# Mutational analysis of a nanobody designed against a STAS/SEC14 domain-containing protein

The target was a STAS/SEC14 domain-containing protein from Bacillaceae, possibly one domain of it.

Target sequence: MYTVKIIDKEEKIGMLKWEGMVKATEIDNATADLKELHKEFGDQKYYLMVDVKDLKVFSPDAKEKIVEQQKWIKSSLHVSAVVMDKKLIERQLKELGSRSSTDEIEIFFPAYEEALAYLEELASKKSS

Starting nanobody, numbered sequentially along the chain: QVQLVESGGGLAQAGGSLRLSCAASGRSLRYYTMAWFRQPPGKEREFVAAGLSVGSTTYYADSVKGRFTISRDNAKNTVYLQMNSLKPEDTAVYYCAAGNTYDTSDPENVDYWGQGTQVTVSS

Predicted structure:
Amino acid sequence: MYTVKIIDKEEKIGMLKWEGMVKATEIDNATADLKELHKEFGDQKYYLMVDVKDLKVFSPDAKEKIVEQQKWIKSSLHVSAVVMDKKLIERQLKELGSRSSTDEIEIFFPAYEEALAYLEELASKKSS
Amino acid sequence: QVQLVESGGGLAQAGGSLRLSCAASGRSLRYYTMAWFRQPPGKEREFVAAGLSVGSTTYYADSVKGRFTISRDNAKNTVYLQMNSLKPEDTAVYYCAAGNTYDTSDPENVDYWGQGTQVTVSS
């Protein structure tokens, strides 16, 4: 299951949440929603929270699609903040980020509130 | 390939000061947490200081709080450790560290380590 939504339209902060078992078709659906979210930000670079605290597993086919999604989305993002409090899963996610080179623009947090504060501070310092 | 290269170590007198530098190369670590660890003679490596890439958030081991200051220059891809009021107990090999995890005071969250620079404080 996934969720895509806007957290703060003015500061251009979006959210992608993954929970449970995630299949390849769900990655494709999330990509379509992320394209619509990018249009809501005027196709400008934005900040993304990736909430994966409730993720159990990506299927093997979904892992490959995540790498492709990350390659596609990287140029649209200033930074992503990834919320995960389980080190084993965090290490697996860091491996995917390395394969897509999104590790250059992502940082991991154990809690949603810390990740949000980080993104809000970054967004407030990027004046237009 | 990321490389972290420490410099500025050496011999200091008790009560003196040193400034360590850590230059990062190979890729941008702008959004990484940068940290310093040290290994005293015959002891385990221990945390010293860390700083987030933004928000000026820094944190320190109790033993160095008020004496050491971490800072960074993202344009130069460099992190610094200003060490004031040095004590003989500060004698150690100092290591630069980087990780894209908020809490890099845990060495398991470190993705890249430097080679280390020796700091020796005489009484």

All structures and binding outcomes were computed predictions, and none was checked by experiment.

## 1. Position 32

Predicted binding improved greatly after mutation of tyrosine 32 to tryptophan in CDR1. The tyrosine had only grazed target Asp103, whereas the larger indole lay against it and hydrogen-bonded to its backbone, plausibly anchoring the loop. Nearby, binder Arg27 gained packing against Asp103, and the backbone of binder Ser28 bonded to target Glu104. This variant became the current lead.

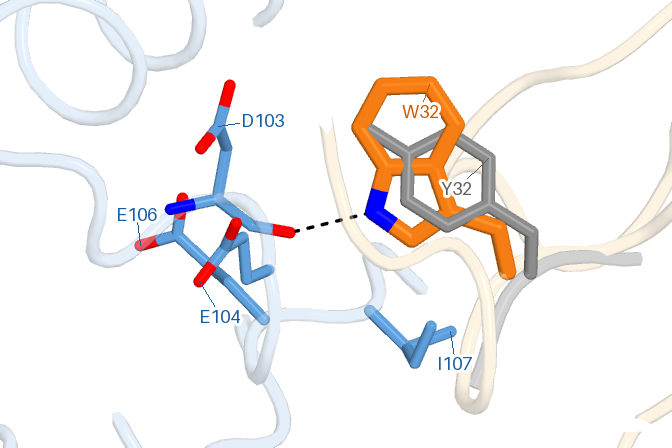
Tyrosine 32 (gray) to tryptophan (orange), with target Asp103, Glu104, Glu106 and Ile107 (blue). Here and below, any dashes link polar atoms that lie close in one sampled model; the text goes by what most predictions agree on, which may be fewer bonds.

## 2. Position 55

Changing glycine 55 to serine in CDR2 left the modelled interface about as strong as before. Both residues only skirted target Glu121 and Lys125, although the backbone of binder Val54 gained a hydrogen bond to Lys125. The mutation was not kept.

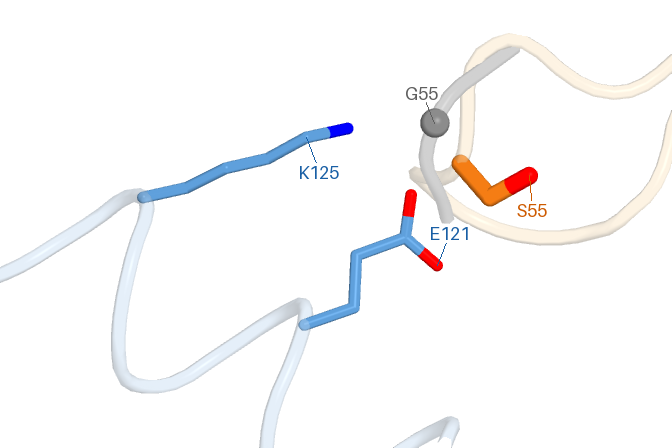
Glycine 55 to serine, with target Glu121 and Lys125.

## 3. Position 54

With valine 54 changed to leucine, predicted binding appeared diminished. Both CDR2 side chains rested on Leu122 in a target helix, so the contacts did not explain the decline. The longer leucine may have fitted less comfortably, and valine was retained.

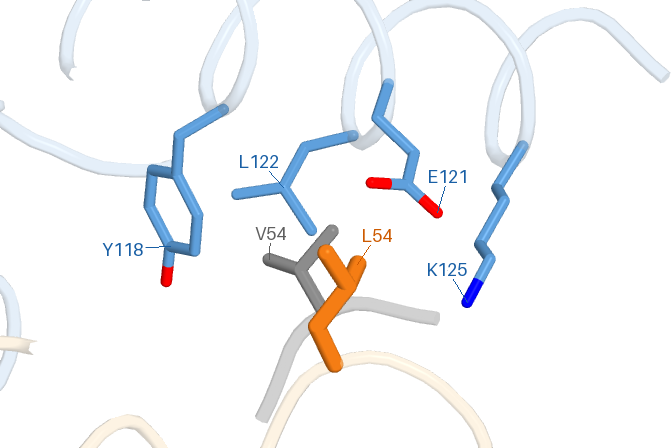
Valine 54 to leucine, with target Tyr118, Glu121, Leu122 and Lys125.

## 4. Position 28

Mutating serine 28 to threonine was expected to make little difference to binding. The backbone hydrogen bond from this CDR1 position to target Glu104 gave way to a marginal contact, suggesting that it had contributed little. The current lead was unchanged.

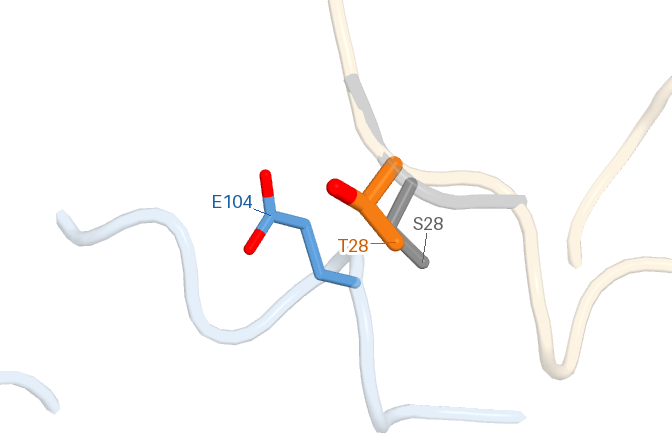
Serine 28 to threonine, with target Glu104.

## 5. Position 108

The interface after mutation of glutamate 108 to proline in CDR3 was predicted to be much less stable. Neither residue made a persistent target contact. Elsewhere, binder Thr101 gained packing against target Phe108, but the Arg27 packing and Ser28 hydrogen bond acquired in variant 1 disappeared. Proline may have acted indirectly by constraining the loop, and it was discarded.

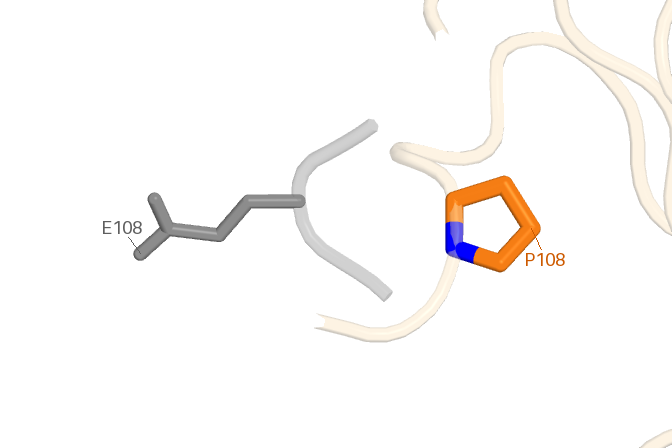
Glutamate 108 to proline, with the old binder laid onto the new pose and no target residue close enough to be drawn.

## 6. Position 102

Computed binding was reduced after mutation of tyrosine 102 to asparagine in CDR3. Both residues formed a main-chain hydrogen bond with Phe108 on a target strand and leaned against its neighbor Phe109. With the contacts unchanged, one possible explanation was that a polar amide suited this aromatic surface poorly. Tyrosine was retained.

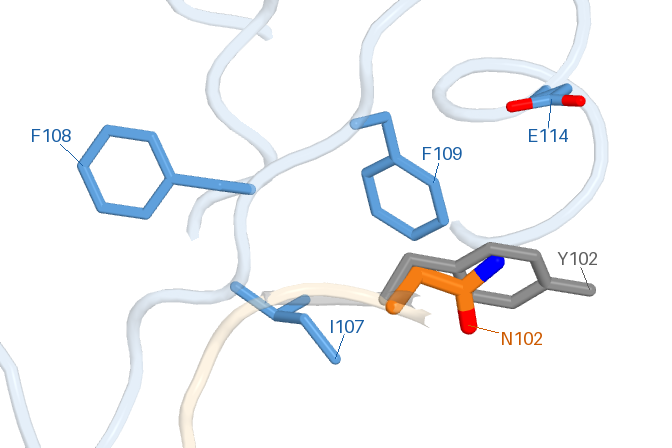
Tyrosine 102 to asparagine, with target Ile107, Phe108, Phe109 and Glu114.

## 7. Position 102

Changing tyrosine 102 to arginine weakened the modelled interface severely. Arginine kept the contacts with target Phe108 and Phe109 and formed a salt bridge with Glu114, while binder Asp106 paired with target Lys87. However, binder Asn109 lost its hydrogen bond to Lys87, and the same Arg27 and Ser28 contacts vanished as in variant 5. A long, charged side chain beside the aromatic patch may have cost more than the ion pairs returned. The variant was dropped.

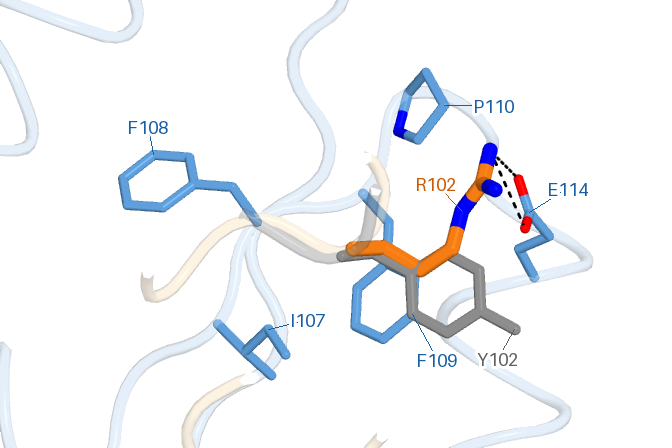
Tyrosine 102 to arginine, with target Ile107, Phe108, Phe109, Pro110 and Glu114.

## 8. Positions 53, 55 and 111

With serine 53 changed to alanine, glycine 55 to proline and aspartate 111 to glutamate, predicted binding appeared unaffected. In CDR2, Ala53 could not keep the hydrogen bond to target Tyr118, and Pro55 remained peripheral. In CDR3, Glu111 preserved the salt bridge to target Lys94 but not the packing against it.

Binder Leu52 settled against target Ile107, Phe109 and Tyr118, while Arg27, Ser28 and Asn100 of the binder each gave up an interaction. Gains and losses may have cancelled, and none of these mutations was carried forward.

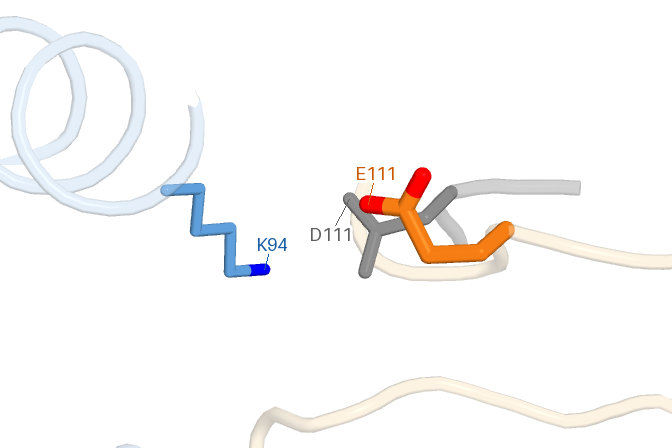
Aspartate 111 to glutamate, with target Lys94.

## 9. Positions 55, 102 and 109

Mutating glycine 55 to serine, tyrosine 102 to alanine and asparagine 109 to aspartate together was expected to tighten binding. Ser55 now lay against target Tyr118 and hydrogen-bonded to Glu121. Ala102 kept the contacts with target Phe108 and Phe109, so these did not require a ring. In CDR3, Asp109 gave up the asparagine's hydrogen bond to target Lys87 and sat near the like-charged Glu90.

Binder Tyr31 and Leu52 gained packing against target Leu122 and Phe109, respectively. Binder Arg27 traded its packing on target Asp103 and Glu104 for a salt bridge to Glu104, and the Ser28 bond was lost. No single mutation could be credited, and Ser55 alone had been neutral. All three passed into the current lead.

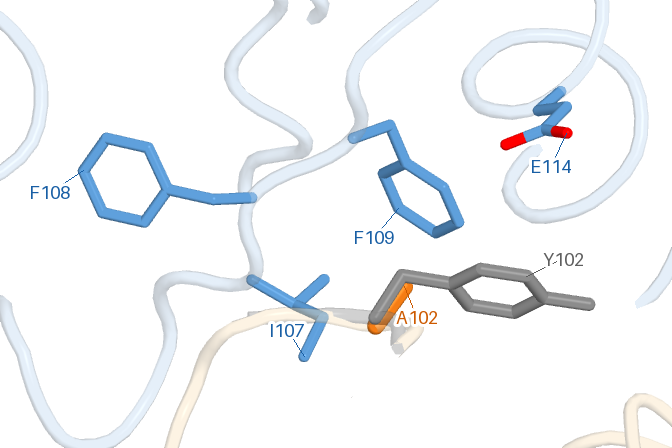
Tyrosine 102 to alanine, with target Ile107, Phe108, Phe109 and Glu114.

## 10. Positions 27, 30 and 109

After mutation of arginine 27 to isoleucine, arginine 30 to glycine and aspartate 109 to lysine, the predicted interface was far less stable. The complex could not be modelled reliably, so no new contacts could be assigned. The changes removed like charges near target Lys126 and Glu90, but also the side chain at position 27 that had formed salt bridges with target Asp103 and Glu104. That loss may have mattered, although it was not tested alone. The variant was discarded.

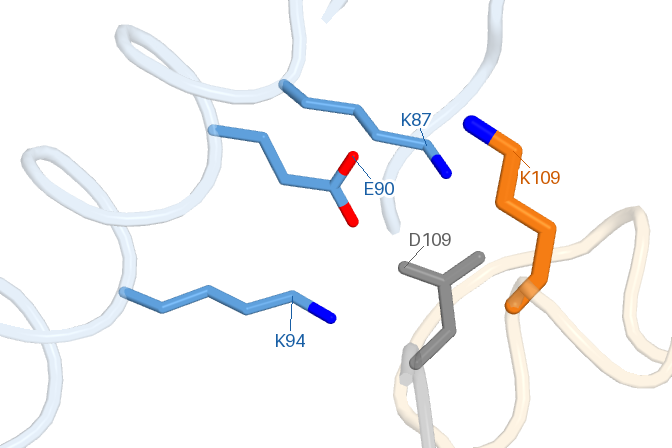
Aspartate 109 to lysine, with target Lys87, Glu90 and Lys94.

## 11. Position 109

Predicted binding fell after mutation of aspartate 109 to lysine alone. The lysine turned an apparent repulsion with target Glu90 into a salt bridge and packed against Lys87, but binder Glu108 lost its salt bridge to target Arg91. With Lys87, Arg91 and Lys94 surrounding Glu90, this part of the target probably suited a positive charge poorly. Aspartate was retained.

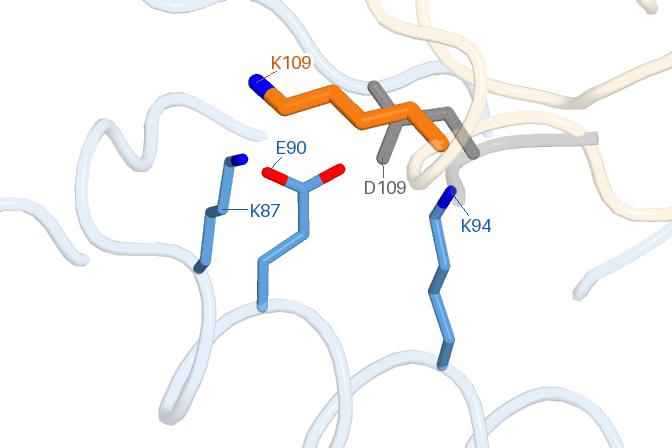
Aspartate 109 to lysine, with target Lys87, Glu90 and Lys94.

## 12. Position 31

Changing tyrosine 31 to histidine in CDR1 weakened the modelled interface. Tyrosine had spanned a hydrophobic patch formed by target Val79, Ile105 and Leu122. The smaller, more polar imidazole no longer reached Leu122, which plausibly accounted for the decline. The current lead stood.

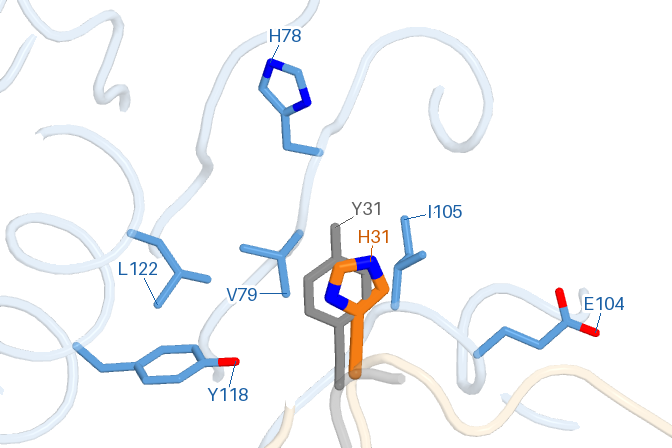
Tyrosine 31 to histidine, with target residues including Val79, Ile105 and Leu122.

## 13. Position 54

With valine 54 changed to proline, predicted binding appeared enhanced. Proline preserved both the packing against target Leu122 and the backbone hydrogen bond to Lys125, and binder Leu52 gained contact with target Ile107. The compact ring may have held CDR2 in a favorable shape without the bulk of leucine. This variant became the current lead.

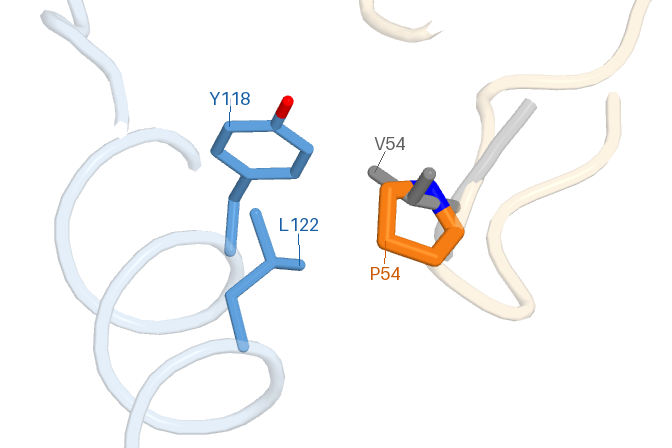
Valine 54 to proline, with target Tyr118 and Leu122.

## 14. Positions 27, 31 and 102

Mutating arginine 27 to lysine, tyrosine 31 to phenylalanine and alanine 102 to lysine was expected to make binding much weaker. Lys27 touched target Asp103 and Glu104 but formed a salt bridge only with Asp103, where arginine had bridged both. Phe31 covered the same hydrophobic patch as tyrosine. Lys102 kept the alanine's contacts and paired with target Glu114, and binder Asp111 gained a salt bridge to target Lys94.

The result echoed that of arginine at position 102, but the individual effects could not be separated. None of the mutations was kept.

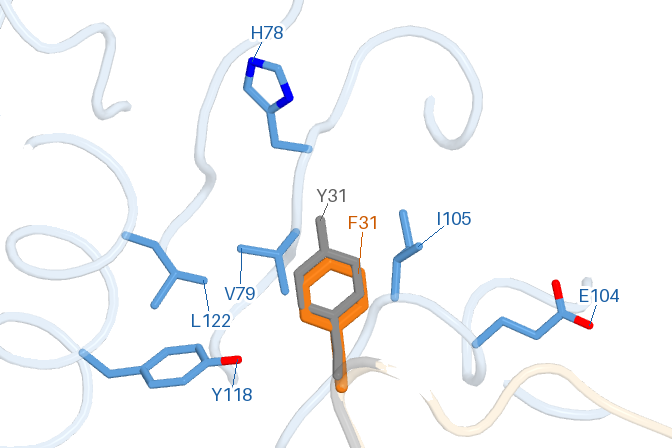
Tyrosine 31 to phenylalanine, with target residues including Val79, Ile105 and Leu122.

## 15. Position 31

The interface after mutation of tyrosine 31 to lysine was computed to be far less stable. Lysine retained target Val79 but lost Ile105 and Leu122, and relief of the like-charge approach between binder Arg30 and target Lys126 did not compensate. Together with the histidine result, this suggested that the patch favored a broad, largely nonpolar side chain. Tyrosine was retained.

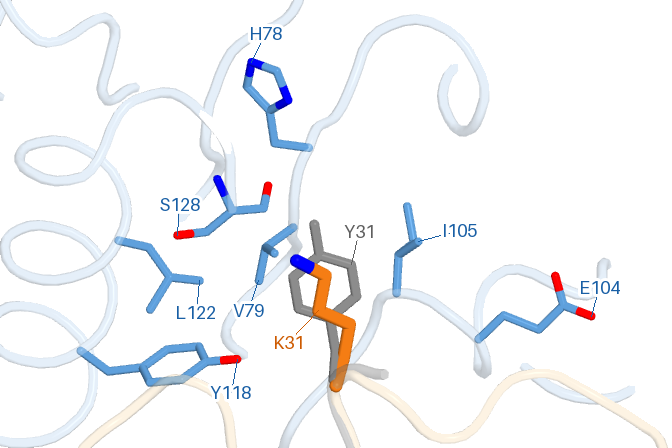
Tyrosine 31 to lysine, with target residues including Val79, Ile105 and Leu122.

## 16. Position 54

Predicted binding was reduced after mutation of proline 54 to histidine. The contacts with target Leu122 and Lys125 persisted, the backbone of binder Ser53 bonded to target Tyr118, and binder Ala102 reached target Ile107. Binder Tyr31, however, lost its hold on Leu122. As with leucine, a larger residue may have crowded this site, and proline was kept.

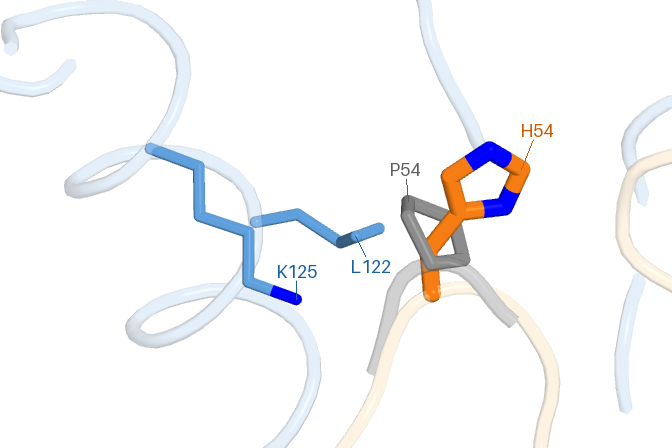
Proline 54 to histidine, with target Leu122 and Lys125.

## 17. Position 55

Changing serine 55 to phenylalanine greatly weakened the modelled interface. The ring lay across target Tyr118, Glu121 and Leu122 but could not supply the hydrogen bond to Glu121. Binder Tyr31 lost contact with Leu122, and binder Leu52 with target Ile107 and Phe109. The bulky ring probably displaced this packing, outweighing new contacts from binder Arg27 to target Glu104 and from binder Asp111 to target Lys94. Serine was retained.

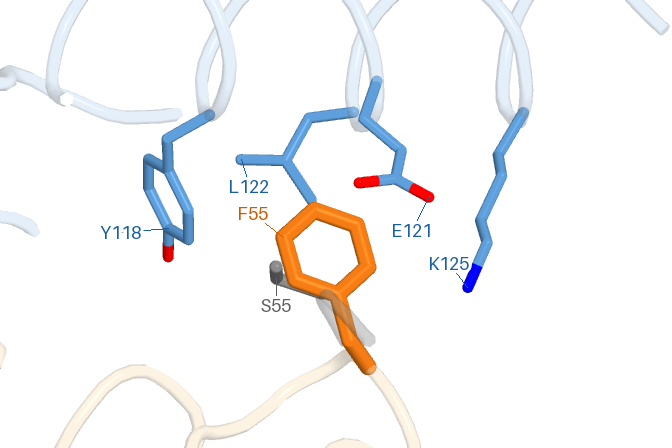
Serine 55 to phenylalanine, with target Tyr118, Glu121, Leu122 and Lys125.

## 18. Position 100

With asparagine 100 changed to arginine in CDR3, predicted binding appeared essentially unaffected. Asparagine had bonded to the backbone of target Glu106 and packed against Ile107 and Phe108. Arginine instead bonded to the backbone of target Lys94 and packed against Lys94 and Asp103, and binder Arg30 no longer lay close to target Lys126. The main-chain bond to Phe108 survived, which may explain the tolerance. The current lead was unchanged.

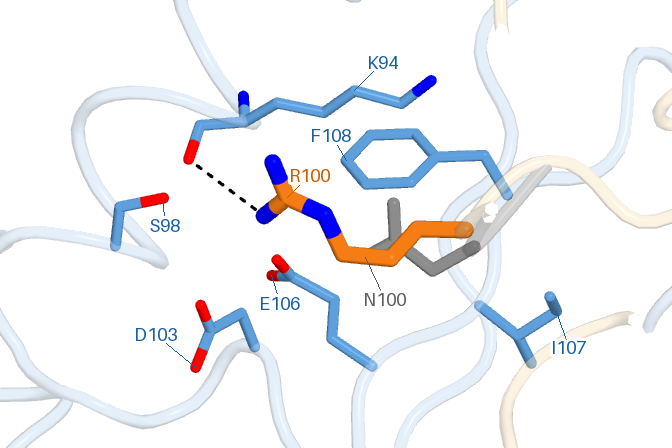
Asparagine 100 to arginine, with target Lys94, Ser98, Asp103, Glu106, Ile107 and Phe108.

## Final design and preferences of the target

Variant 13 was the best overall, carrying Trp32, Pro54, Ser55, Ala102 and Asp109. Its interface was modelled with confidence, and its predicted binding far exceeded that of the starting nanobody.

Final sequence: QVQLVESGGGLAQAGGSLRLSCAASGRSLRYWTMAWFRQPPGKEREFVAAGLSPSSTTYYADSVKGRFTISRDNAKNTVYLQMNSLKPEDTAVYYCAAGNTADTSDPEDVDYWGQGTQVTVSS

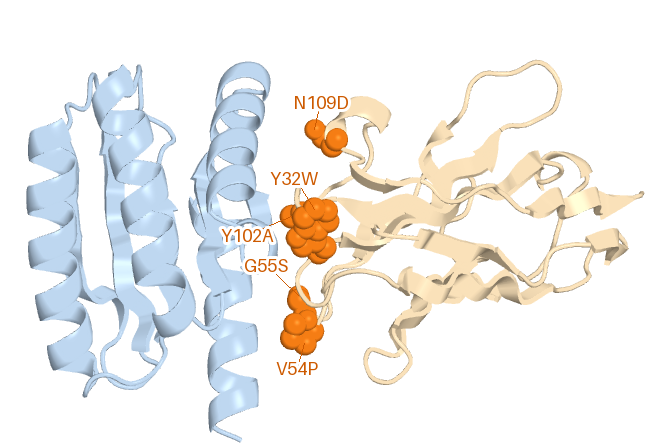
The final complex, with the target pale blue, the binder pale orange and side chains differing from the start as orange spheres.

In CDR1, the predictions favored tryptophan at position 32 against target Asp103, and tyrosine at 31 across target Val79, Ile105 and Leu122. Arg27 bridged the acidic Asp103 and Glu104, although it was never varied alone. In CDR2, they favored compact residues along the target helix: proline at 54 against Leu122, and a small residue at 55, where serine bonded to Glu121 alongside binder Ser56. This arrangement left binder Leu52 seated on target Ile107, Phe109 and Tyr118.

In CDR3, positions 100 and 102 held target Phe108 through their main chains, and Thr101 hydrogen-bonded to target Glu90 and Lys94. The predictions favored alanine or tyrosine at 102, and aspartate over lysine at 109, where the final model showed a salt bridge to target Lys87. They disfavored histidine or lysine at binder position 31, bulky residues at 54 and 55, asparagine or arginine at 102, and proline at 108. An added salt bridge did not by itself improve predicted binding, particularly when neighboring contacts were lost.